Side-chain choices for a minibinder against a Plasmodium tetraphosphatase

How does a helix cover leucine and methionine side chains that lie among lysines and polar loops? Burying nonpolar surface is favorable, but taking water from a charged or hydrogen-bonding group is costly unless that group finds a new partner. This is the problem posed by a site on the asymmetrical bis(5'-nucleosyl)-tetraphosphatase of Plasmodium, approached here with a 72-residue helical minibinder.

Target sequence: MKINIIKAFGILLCRLKKYNPVTTGDINKFEFLFLKASYADKHWTPPKGLHENNESGLETAVRETLEETGINKDKYKLLNYQKTLKYNVKDKPKETTYYLAMLLNNEENVILSDEHTDYKWIGSHESDTYNLPESLADLLKEAEEFLNKEQL

Starting binder: SERLRRLRERVAALRDRYNGAFHDLLGRLNAVQVSGDDSPAARREIADLKASLRSLNQWWDSVQEEAARLAQ

Computed backbone of the complex, before any changes:
Amino acid sequence: MKINIIKAFGILLCRLKKYNPVTTGDINKFEFLFLKASYADKHWTPPKGLHENNESGLETAVRETLEETGINKDKYKLLNYQKTLKYNVKDKPKETTYYLAMLLNNEENVILSDEHTDYKWIGSHESDTYNLPESLADLLKEAEEFLNKEQL
Amino acid sequence: SERLRRLRERVAALRDRYNGAFHDLLGRLNAVQVSGDDSPAARREIADLKASLRSLNQWWDSVQEEAARLAQ
Repeated sequence: MKINIIKAFGILLCRLKKYNPVTTGDINKFEFLFLKASYADKHWTPPKGLHENNESGLETAVRETLEETGINKDKYKLLNYQKTLKYNVKDKPKETTYYLAMLLNNEENVILSDEHTDYKWIGSHESDTYNLPESLADLLKEAEEFLNKEQL
Repeated sequence: SERLRRLRERVAALRDRYNGAFHDLLGRLNAVQVSGDDSPAARREIADLKASLRSLNQWWDSVQEEAARLAQ
């Protein structure tokens, strides 16, 4: 009997947070790119998609990021951190592996496909504002810990 | 208050400098790493750029700590 797990791959794309002079006490350095789905519950996730023939997980993540945001791989640096989130969608097991990357320039344009209606750069402290599931909220905190430790 | 407003303006200017230096160093680091150059000179340059990023981040942490202290 084979186990039918749906596997998706995405880029957790990070940039330096811009300073807001009217906001005091904000020590977070990083924001992460999230896209708002066009369909169903209109949830927020990083760019991601399903594995296709002949692709590695990282190749899938890079392709889906280009397709869904217009951001080519030469615009970001892949970092040595990844995490696989495991969960259920309509009682079916699903895994999404996110590869952490840092934008080389904060001024990159996001060009959405029809699959998404909006995008936001989200800090880890905003997880409740965007109704992120706990696994994604934890991922953001873990990614920040990695970024601070990696000496970037 | 006027003191806090001036402090936040100073920190914003320092953050702009931090962001510029960060992206310059990151871009230079990325360029060497994607070139595929594995020479000893390239390895030294990668190490130097990483050290510069560490120093820049330490400096920025110090700025934020001082700003927090001055804001109380």

All structures and binding effects below are computed estimates that experiments would have to confirm. Each round alters the incumbent, the best design so far, and is judged against it.

1. Problem: Determine whether predicted binding rises after Asp61Trp. Solution: No, it falls. In the incumbent, Asp61 on helix 2 forms a salt bridge with target Lys29. Tryptophan removes the charge and adds a large ring, either of which could be costly. The variant cannot be placed reliably on the target, so its contacts are unknown, and Asp61 stays.

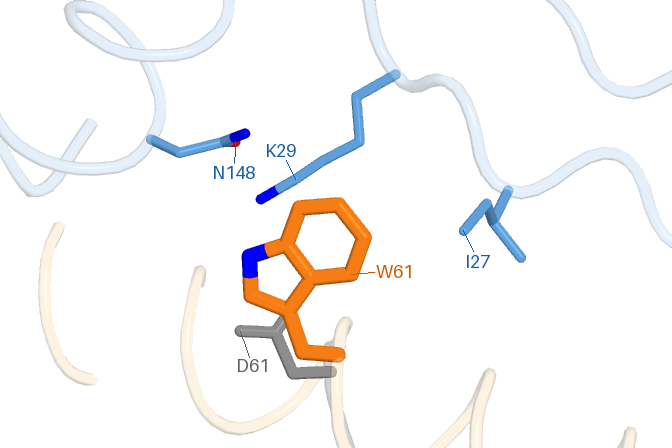
Asp61Trp overlaid on the incumbent's pose, with the old side chain gray, the new one orange, and target Ile27, Lys29 and Asn148 blue. The close-ups each come from a single predicted structure, whose polar contacts are dashed; only those that persist from model to model count as bonds in the text.

2. Problem: Is the Phe22Leu variant a poorer binder than the incumbent? Solution: Yes, it is predicted to be poorer. Binder Phe22, on helix 1, rests against target Leu16, Met102 and Leu152. Leucine is also nonpolar but may be too small to span this patch. No dependable pose is available to check that idea, and Phe22 is kept.

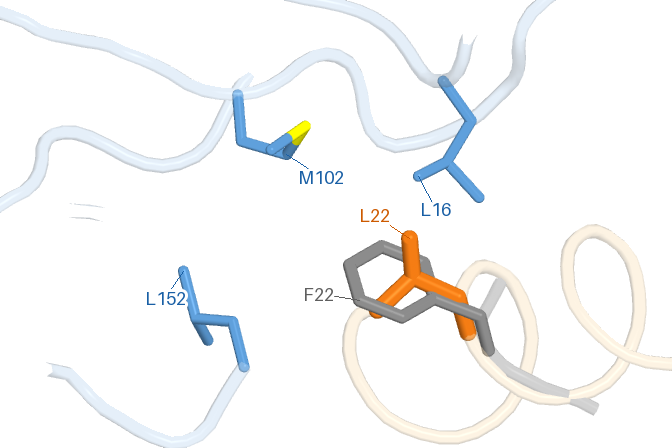
Phe22Leu overlaid on the incumbent's pose, beside target Leu16, Met102 and Leu152.

3. Problem: Would the binder bind better or worse after Arg15Pro with Phe22Ile? Solution: Worse, by the prediction. Binder Arg15, on helix 1, hydrogen-bonds to the backbone of target Lys17 and lies against target Tyr19. Proline cannot make that bond and tends to disrupt helices, while isoleucine lacks the ring of Phe22. The variant's placement is uncertain and neither change is tested alone, so the blame cannot be divided. Both are dropped.

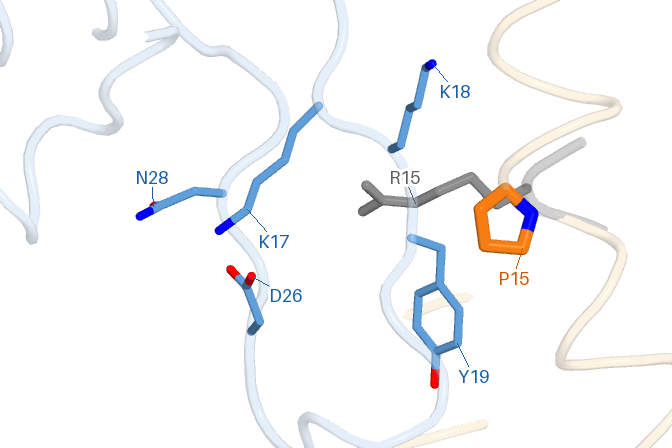
Arg15Pro overlaid on the incumbent's pose, near target Lys17, Lys18 and Tyr19.

4. Problem: What is the expected binding outcome of Val11Leu with Phe22Leu? Solution: Probably diminished binding. Binder Val11, on helix 1, touches target Tyr19, but the variant gives no trustworthy pose for comparison. Phe22Leu already loses alone, and a longer side chain at position 11 does not rescue it. The incumbent stands.

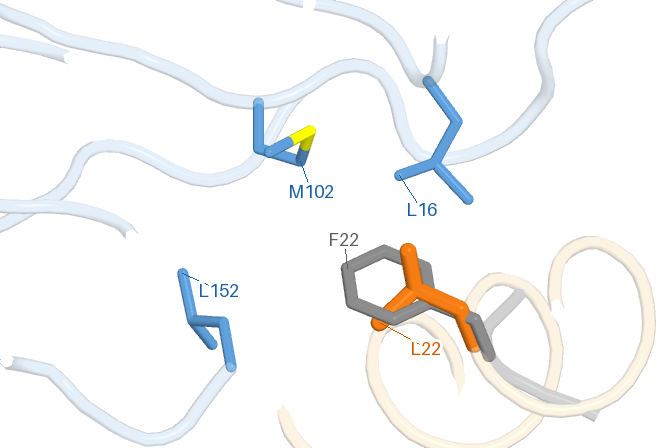
The Phe22Leu change of this pair, overlaid on the incumbent's pose by target Leu16, Met102 and Leu152.

5. Problem: Is His23Trp an upgrade over the incumbent for binding? Solution: No, it is a predicted downgrade. Binder His23, on helix 1, sits against target Leu104 and Asn106 and hydrogen-bonds to the latter. Tryptophan's larger ring may crowd this loop or misplace the bonding nitrogen, though the variant's contacts are unresolved. His23 remains.

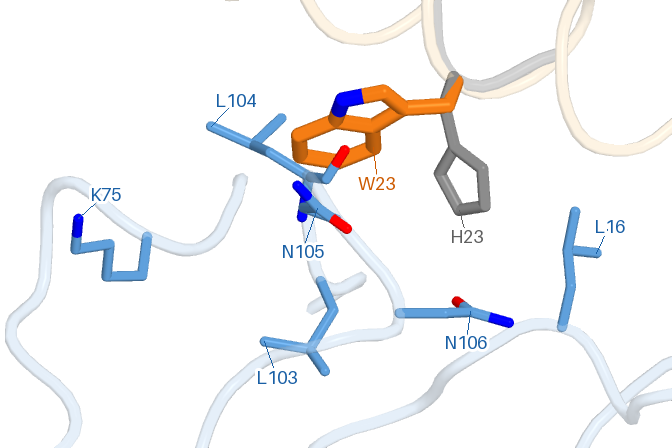
His23Trp overlaid on the incumbent's pose, near target Leu104, Asn105 and Asn106.

6. Problem: Tell me whether His23Leu affects how the binder binds the target. Solution: It seems to: modelled binding weakens, so His23 is retained. No reliable pose emerges, but a leucine side chain cannot hydrogen-bond to target Asn106. Together with the previous round, this suggests that the position suits a compact, polar ring.

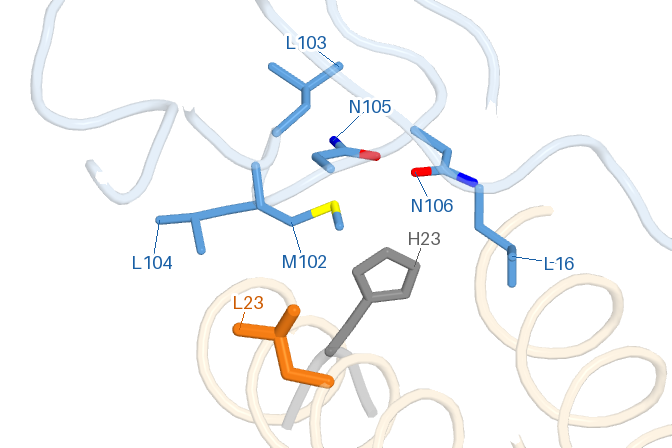
His23Leu beside target Leu16 and the stretch from Met102 to Asn106.

7. Problem: Determine whether predicted binding rises after Asn19Phe. Solution: Yes, it rises sharply. Binder Asn19, on helix 1, touches only target Leu16, whereas phenylalanine also reaches target Lys18 and Asn106. Covering more surface plausibly helps. Elsewhere, binder Leu7 and Arg8 meet target Val22, and Arg8 gains a backbone hydrogen bond with target Asn20, although binder Arg15 loses its bond to target Lys17. This variant becomes the incumbent.

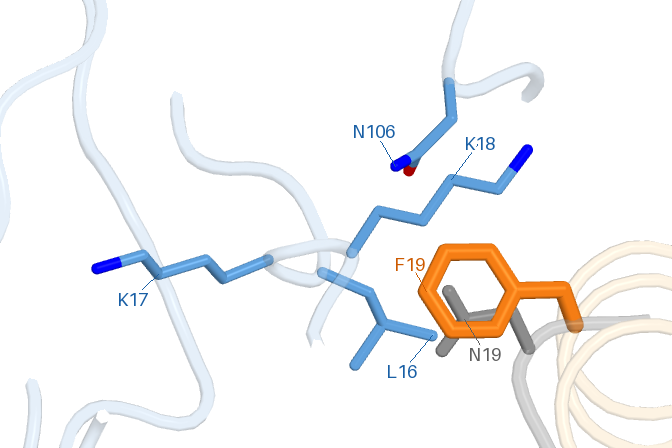
Asn19Phe among target Leu16, Lys17, Lys18 and Asn106.

8. Problem: Is the Leu26His variant a poorer binder than the incumbent? Solution: Yes, it is predicted to be far poorer. Binder Leu26, on helix 1, nestles among target Lys77, Met102 and Leu104. That surface is largely hydrocarbon, counting the lysine's stem, and probably offers a polar ring little in return for its lost water. The variant has no clear placement, and Leu26 stays.

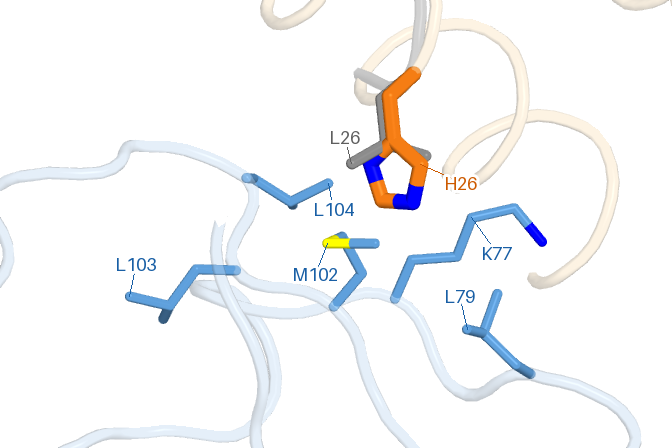
Leu26His overlaid on the incumbent's pose, near target Lys77, Met102 and Leu104.

9. Problem: Would the binder bind better or worse after Arg15Gln? Solution: Better, as computed. In the incumbent, Arg15 lies against target Lys18, putting like charges close together. Neutral glutamine keeps that contact and adds target Tyr19, so relief of repulsion is a likely explanation. Binder Val11 and Trp60 also meet target Tyr19, and binder His23 reaches target Asn105, while some contacts with target Asn20 and Val22 lapse. Gln15 is carried forward.

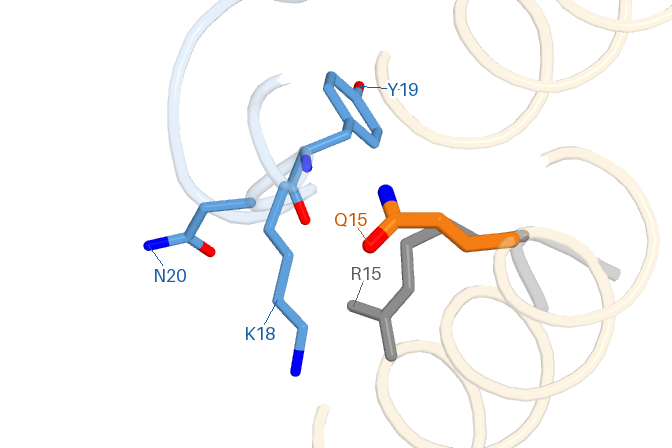
Arg15Gln beside target Lys18, Tyr19 and Asn20.

10. Problem: What is the expected binding outcome of Leu26Tyr? Solution: Probably greatly diminished binding. Tyrosine still touches target Lys77 and Met102 but misses Leu104. Binder Phe22 also parts from target Met102, binder Tyr18 from target Leu16, and binder Leu29 from target Lys77. The larger ring may prop the helix away from the surface. Leu26 is kept, having now outranked both histidine and tyrosine.

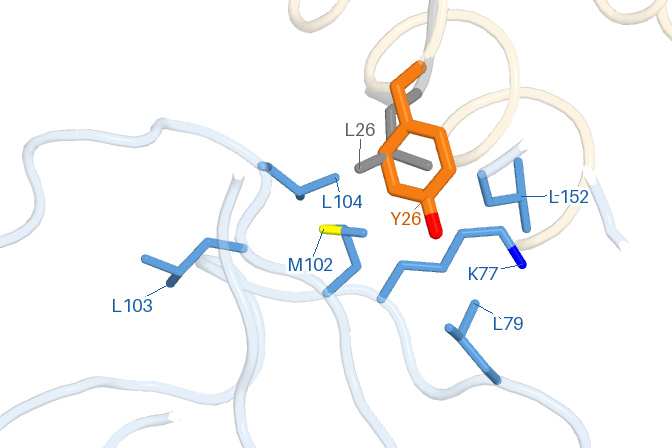
Leu26Tyr among target Lys77, Met102, Leu104 and Leu152.

11. Problem: Is Val11Ala with Tyr18Phe an upgrade over the incumbent for binding? Solution: No, it is a predicted downgrade. Binder Val11 touches target Tyr19 and Pro21, while alanine reaches only Tyr19. Further along helix 1, phenylalanine keeps Tyr18's contact with target Leu16 but lacks its hydroxyl. Target Tyr19 also loses its packing with binder Trp60 and its backbone hydrogen bond with binder Gln64. A looser hold on this loop may be responsible, but neither change is isolated, and neither is kept.

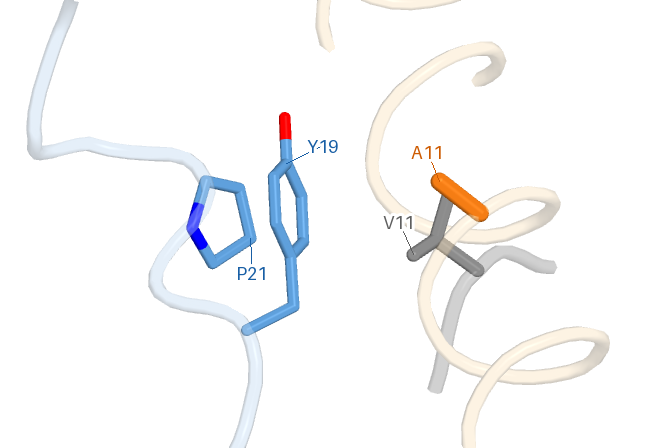
Val11Ala next to target Tyr19 and Pro21.

12. Problem: Tell me whether Leu29Asp affects how the binder binds the target. Solution: It seems to: modelled binding weakens severely. Binder Leu29, on helix 1, leans on target Lys77, and aspartate turns this contact into a salt bridge. However, the binder shifts. Its His23 leaves target Leu104 and Asn105 for Leu16, and its Asn30 leaves target Lys77. Apparently the charge pair and new contacts with target Lys29 and Phe30 do not repay the rearrangement. Leu29 remains.

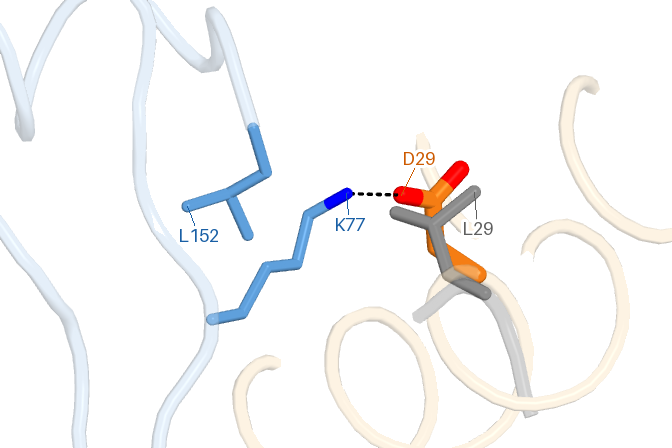
Leu29Asp with target Lys77 and Leu152.

13. Problem: Determine whether predicted binding rises after Asn30Met. Solution: No, it falls. Binder Asn30, on helix 1, contacts target Lys77 and Leu104, but methionine retains only Lys77, suggesting that the longer chain fits less well. Distant contacts are both gained and lost, including a new hydrogen bond from binder Tyr18 to target Lys29, so the cause is uncertain. Asn30 stays.

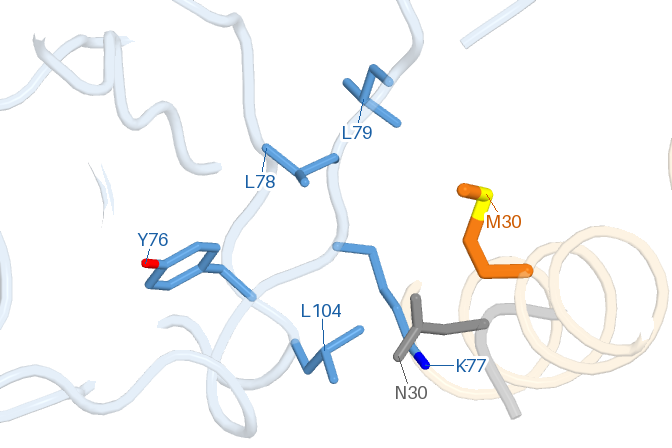
Asn30Met near target Tyr76, Lys77, Leu78 and Leu104.

14. Problem: Is the Arg8Pro variant a poorer binder than the incumbent? Solution: No, it is predicted to be about equivalent. Binder Arg8 now only grazes target Asn20, and proline just brushes target Pro21 and Val22. With little contact to lose, this early part of helix 1 seems to tolerate even proline. Contacts elsewhere reshuffle without a clear net effect, and the incumbent holds.

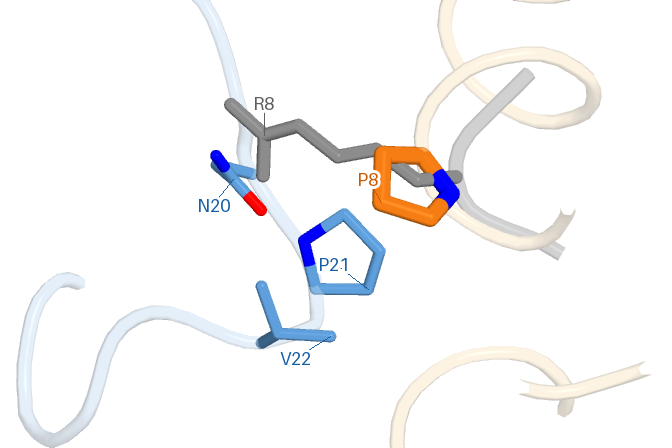
Arg8Pro beside target Asn20, Pro21 and Val22.

15. Problem: Would the binder bind better or worse after Phe19Arg? Solution: Much worse, by the prediction. Arginine keeps the contact with target Leu16 and hydrogen-bonds to the backbone of target Lys18, but gives up the ring's packing against Lys18 and Asn106. Binder His23 gains a bond to the backbone of target Leu104. A positive charge beside a lysine-rich loop may outweigh these bonds, and the change is discarded.

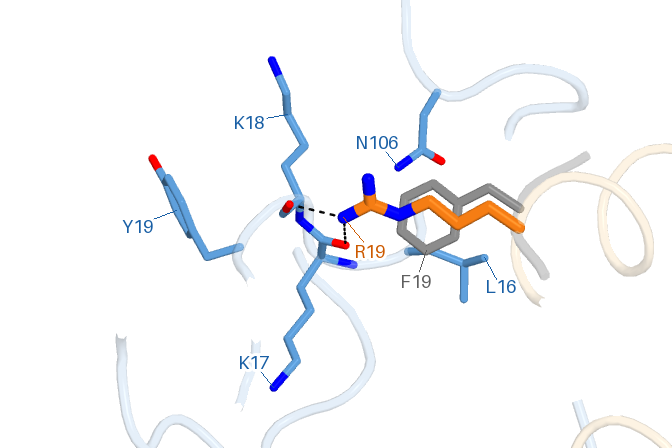
Phe19Arg among target Leu16, Lys17, Lys18 and Asn106.

16. Problem: What is the expected binding outcome of Arg54His? Solution: Probably unchanged binding. Binder Arg54, on helix 2, lies against target Gln151, and histidine preserves the contact while adding a hydrogen bond. Such a bond may merely replace one with water, which would explain the lack of gain. The incumbent keeps Arg54.

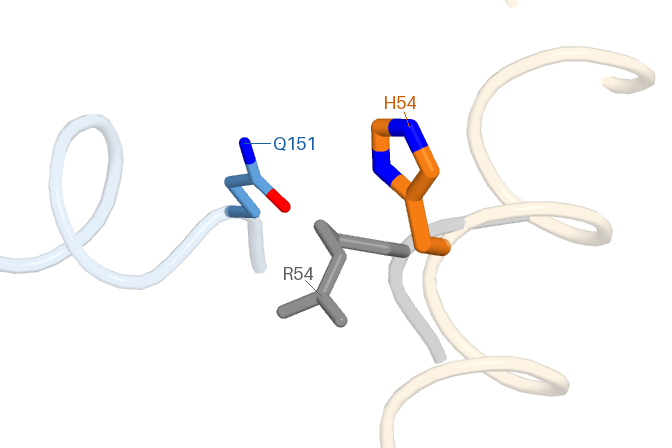
Arg54His next to target Gln151.

17. Problem: Is Arg8Ala with Phe19Asn an upgrade over the incumbent for binding? Solution: Yes, it is a predicted upgrade. Binder position 8 trades a glancing contact with target Asn20 for one with Pro21, and the restored Asn19 touches only target Leu16. New hydrogen bonds join binder Gln15 to the backbone of target Lys17, binder Tyr18 to target Lys29, and binder Gln33 to the backbone of target Leu78. Some packing disappears, as does the salt bridge from binder Asp61 to target Lys29. Alanine may help by favoring the helix and removing positive charge, but neither change can be credited alone. Given round 7, the value of Phe19 may depend on its neighbors. Both changes are carried forward.

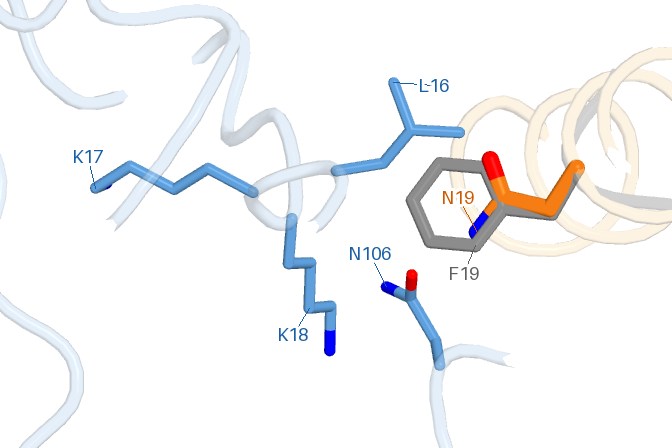
Phe19Asn among target Leu16, Lys17, Lys18 and Asn106.

18. Problem: Tell me whether Tyr18Ala with Gln64Ile affects how the binder binds the target. Solution: It seems to: modelled binding weakens greatly. Binder Tyr18 covers target Leu16 and hydrogen-bonds to target Lys29, whereas alanine makes no lasting contact. On helix 2, isoleucine still touches target Tyr19 and adds Ile27 and Lys29, but forfeits Gln64's backbone hydrogen bond with Tyr19. Binder Asp61 regains its salt bridge, while binder Asn57 loses its bond to the backbone of target Gln151. Either change could account for the decline, and both are dropped.

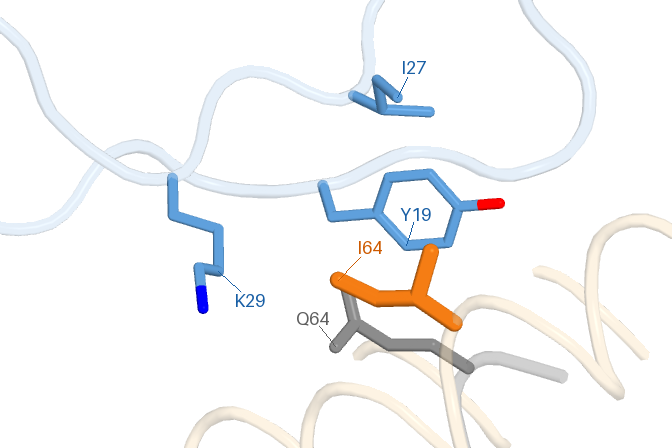
Gln64Ile beside target Tyr19, Ile27 and Lys29.

The best design overall comes from round 17. It differs from the start only by Arg8Ala and Arg15Gln, yet it is predicted to bind far better, with a confidently modelled interface.

Final binder: SERLRRLAERVAALQDRYNGAFHDLLGRLNAVQVSGDDSPAARREIADLKASLRSLNQWWDSVQEEAARLAQ

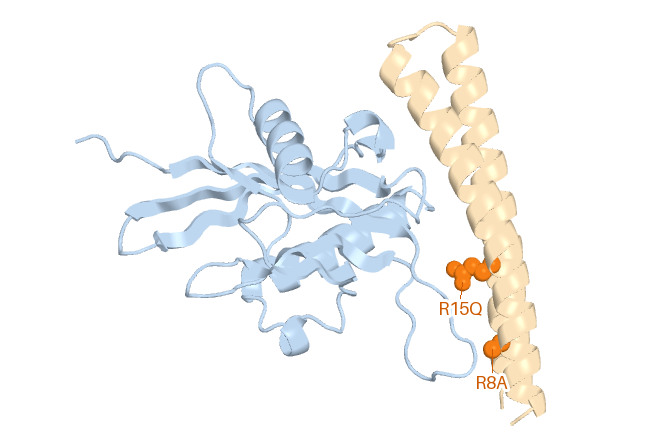
The whole final complex, with the target pale blue, the binder pale orange, and the side chains from Arg8Ala and Arg15Gln as orange spheres.

The predictions favor a nonpolar center on helix 1: an aromatic Phe22 over target Leu16, Met102 and Leu152, and an aliphatic Leu26 among target Lys77, Met102 and Leu104. Around it they favor compact polar side chains, with binder His23 bonding to target Asn106 and binder Asn30 against target Lys77 and Leu104. Along the target's lysine-rich loop, they prefer neutral Gln15 to arginine. They also support keeping binder Val11, Tyr18 and Gln64, although that evidence comes only from paired changes. Binder position 19 can take phenylalanine or asparagine, depending on context, and positions 8 and 54 appear tolerant.

The predictions disfavor arginine at binder positions 15 and 19, a smaller side chain at 22, leucine or tryptophan at 23, polar rings at 26, aspartate at 29, methionine at 30 and tryptophan at 61. They also caution against gaining a salt bridge or hydrogen bond at the expense of the central packing.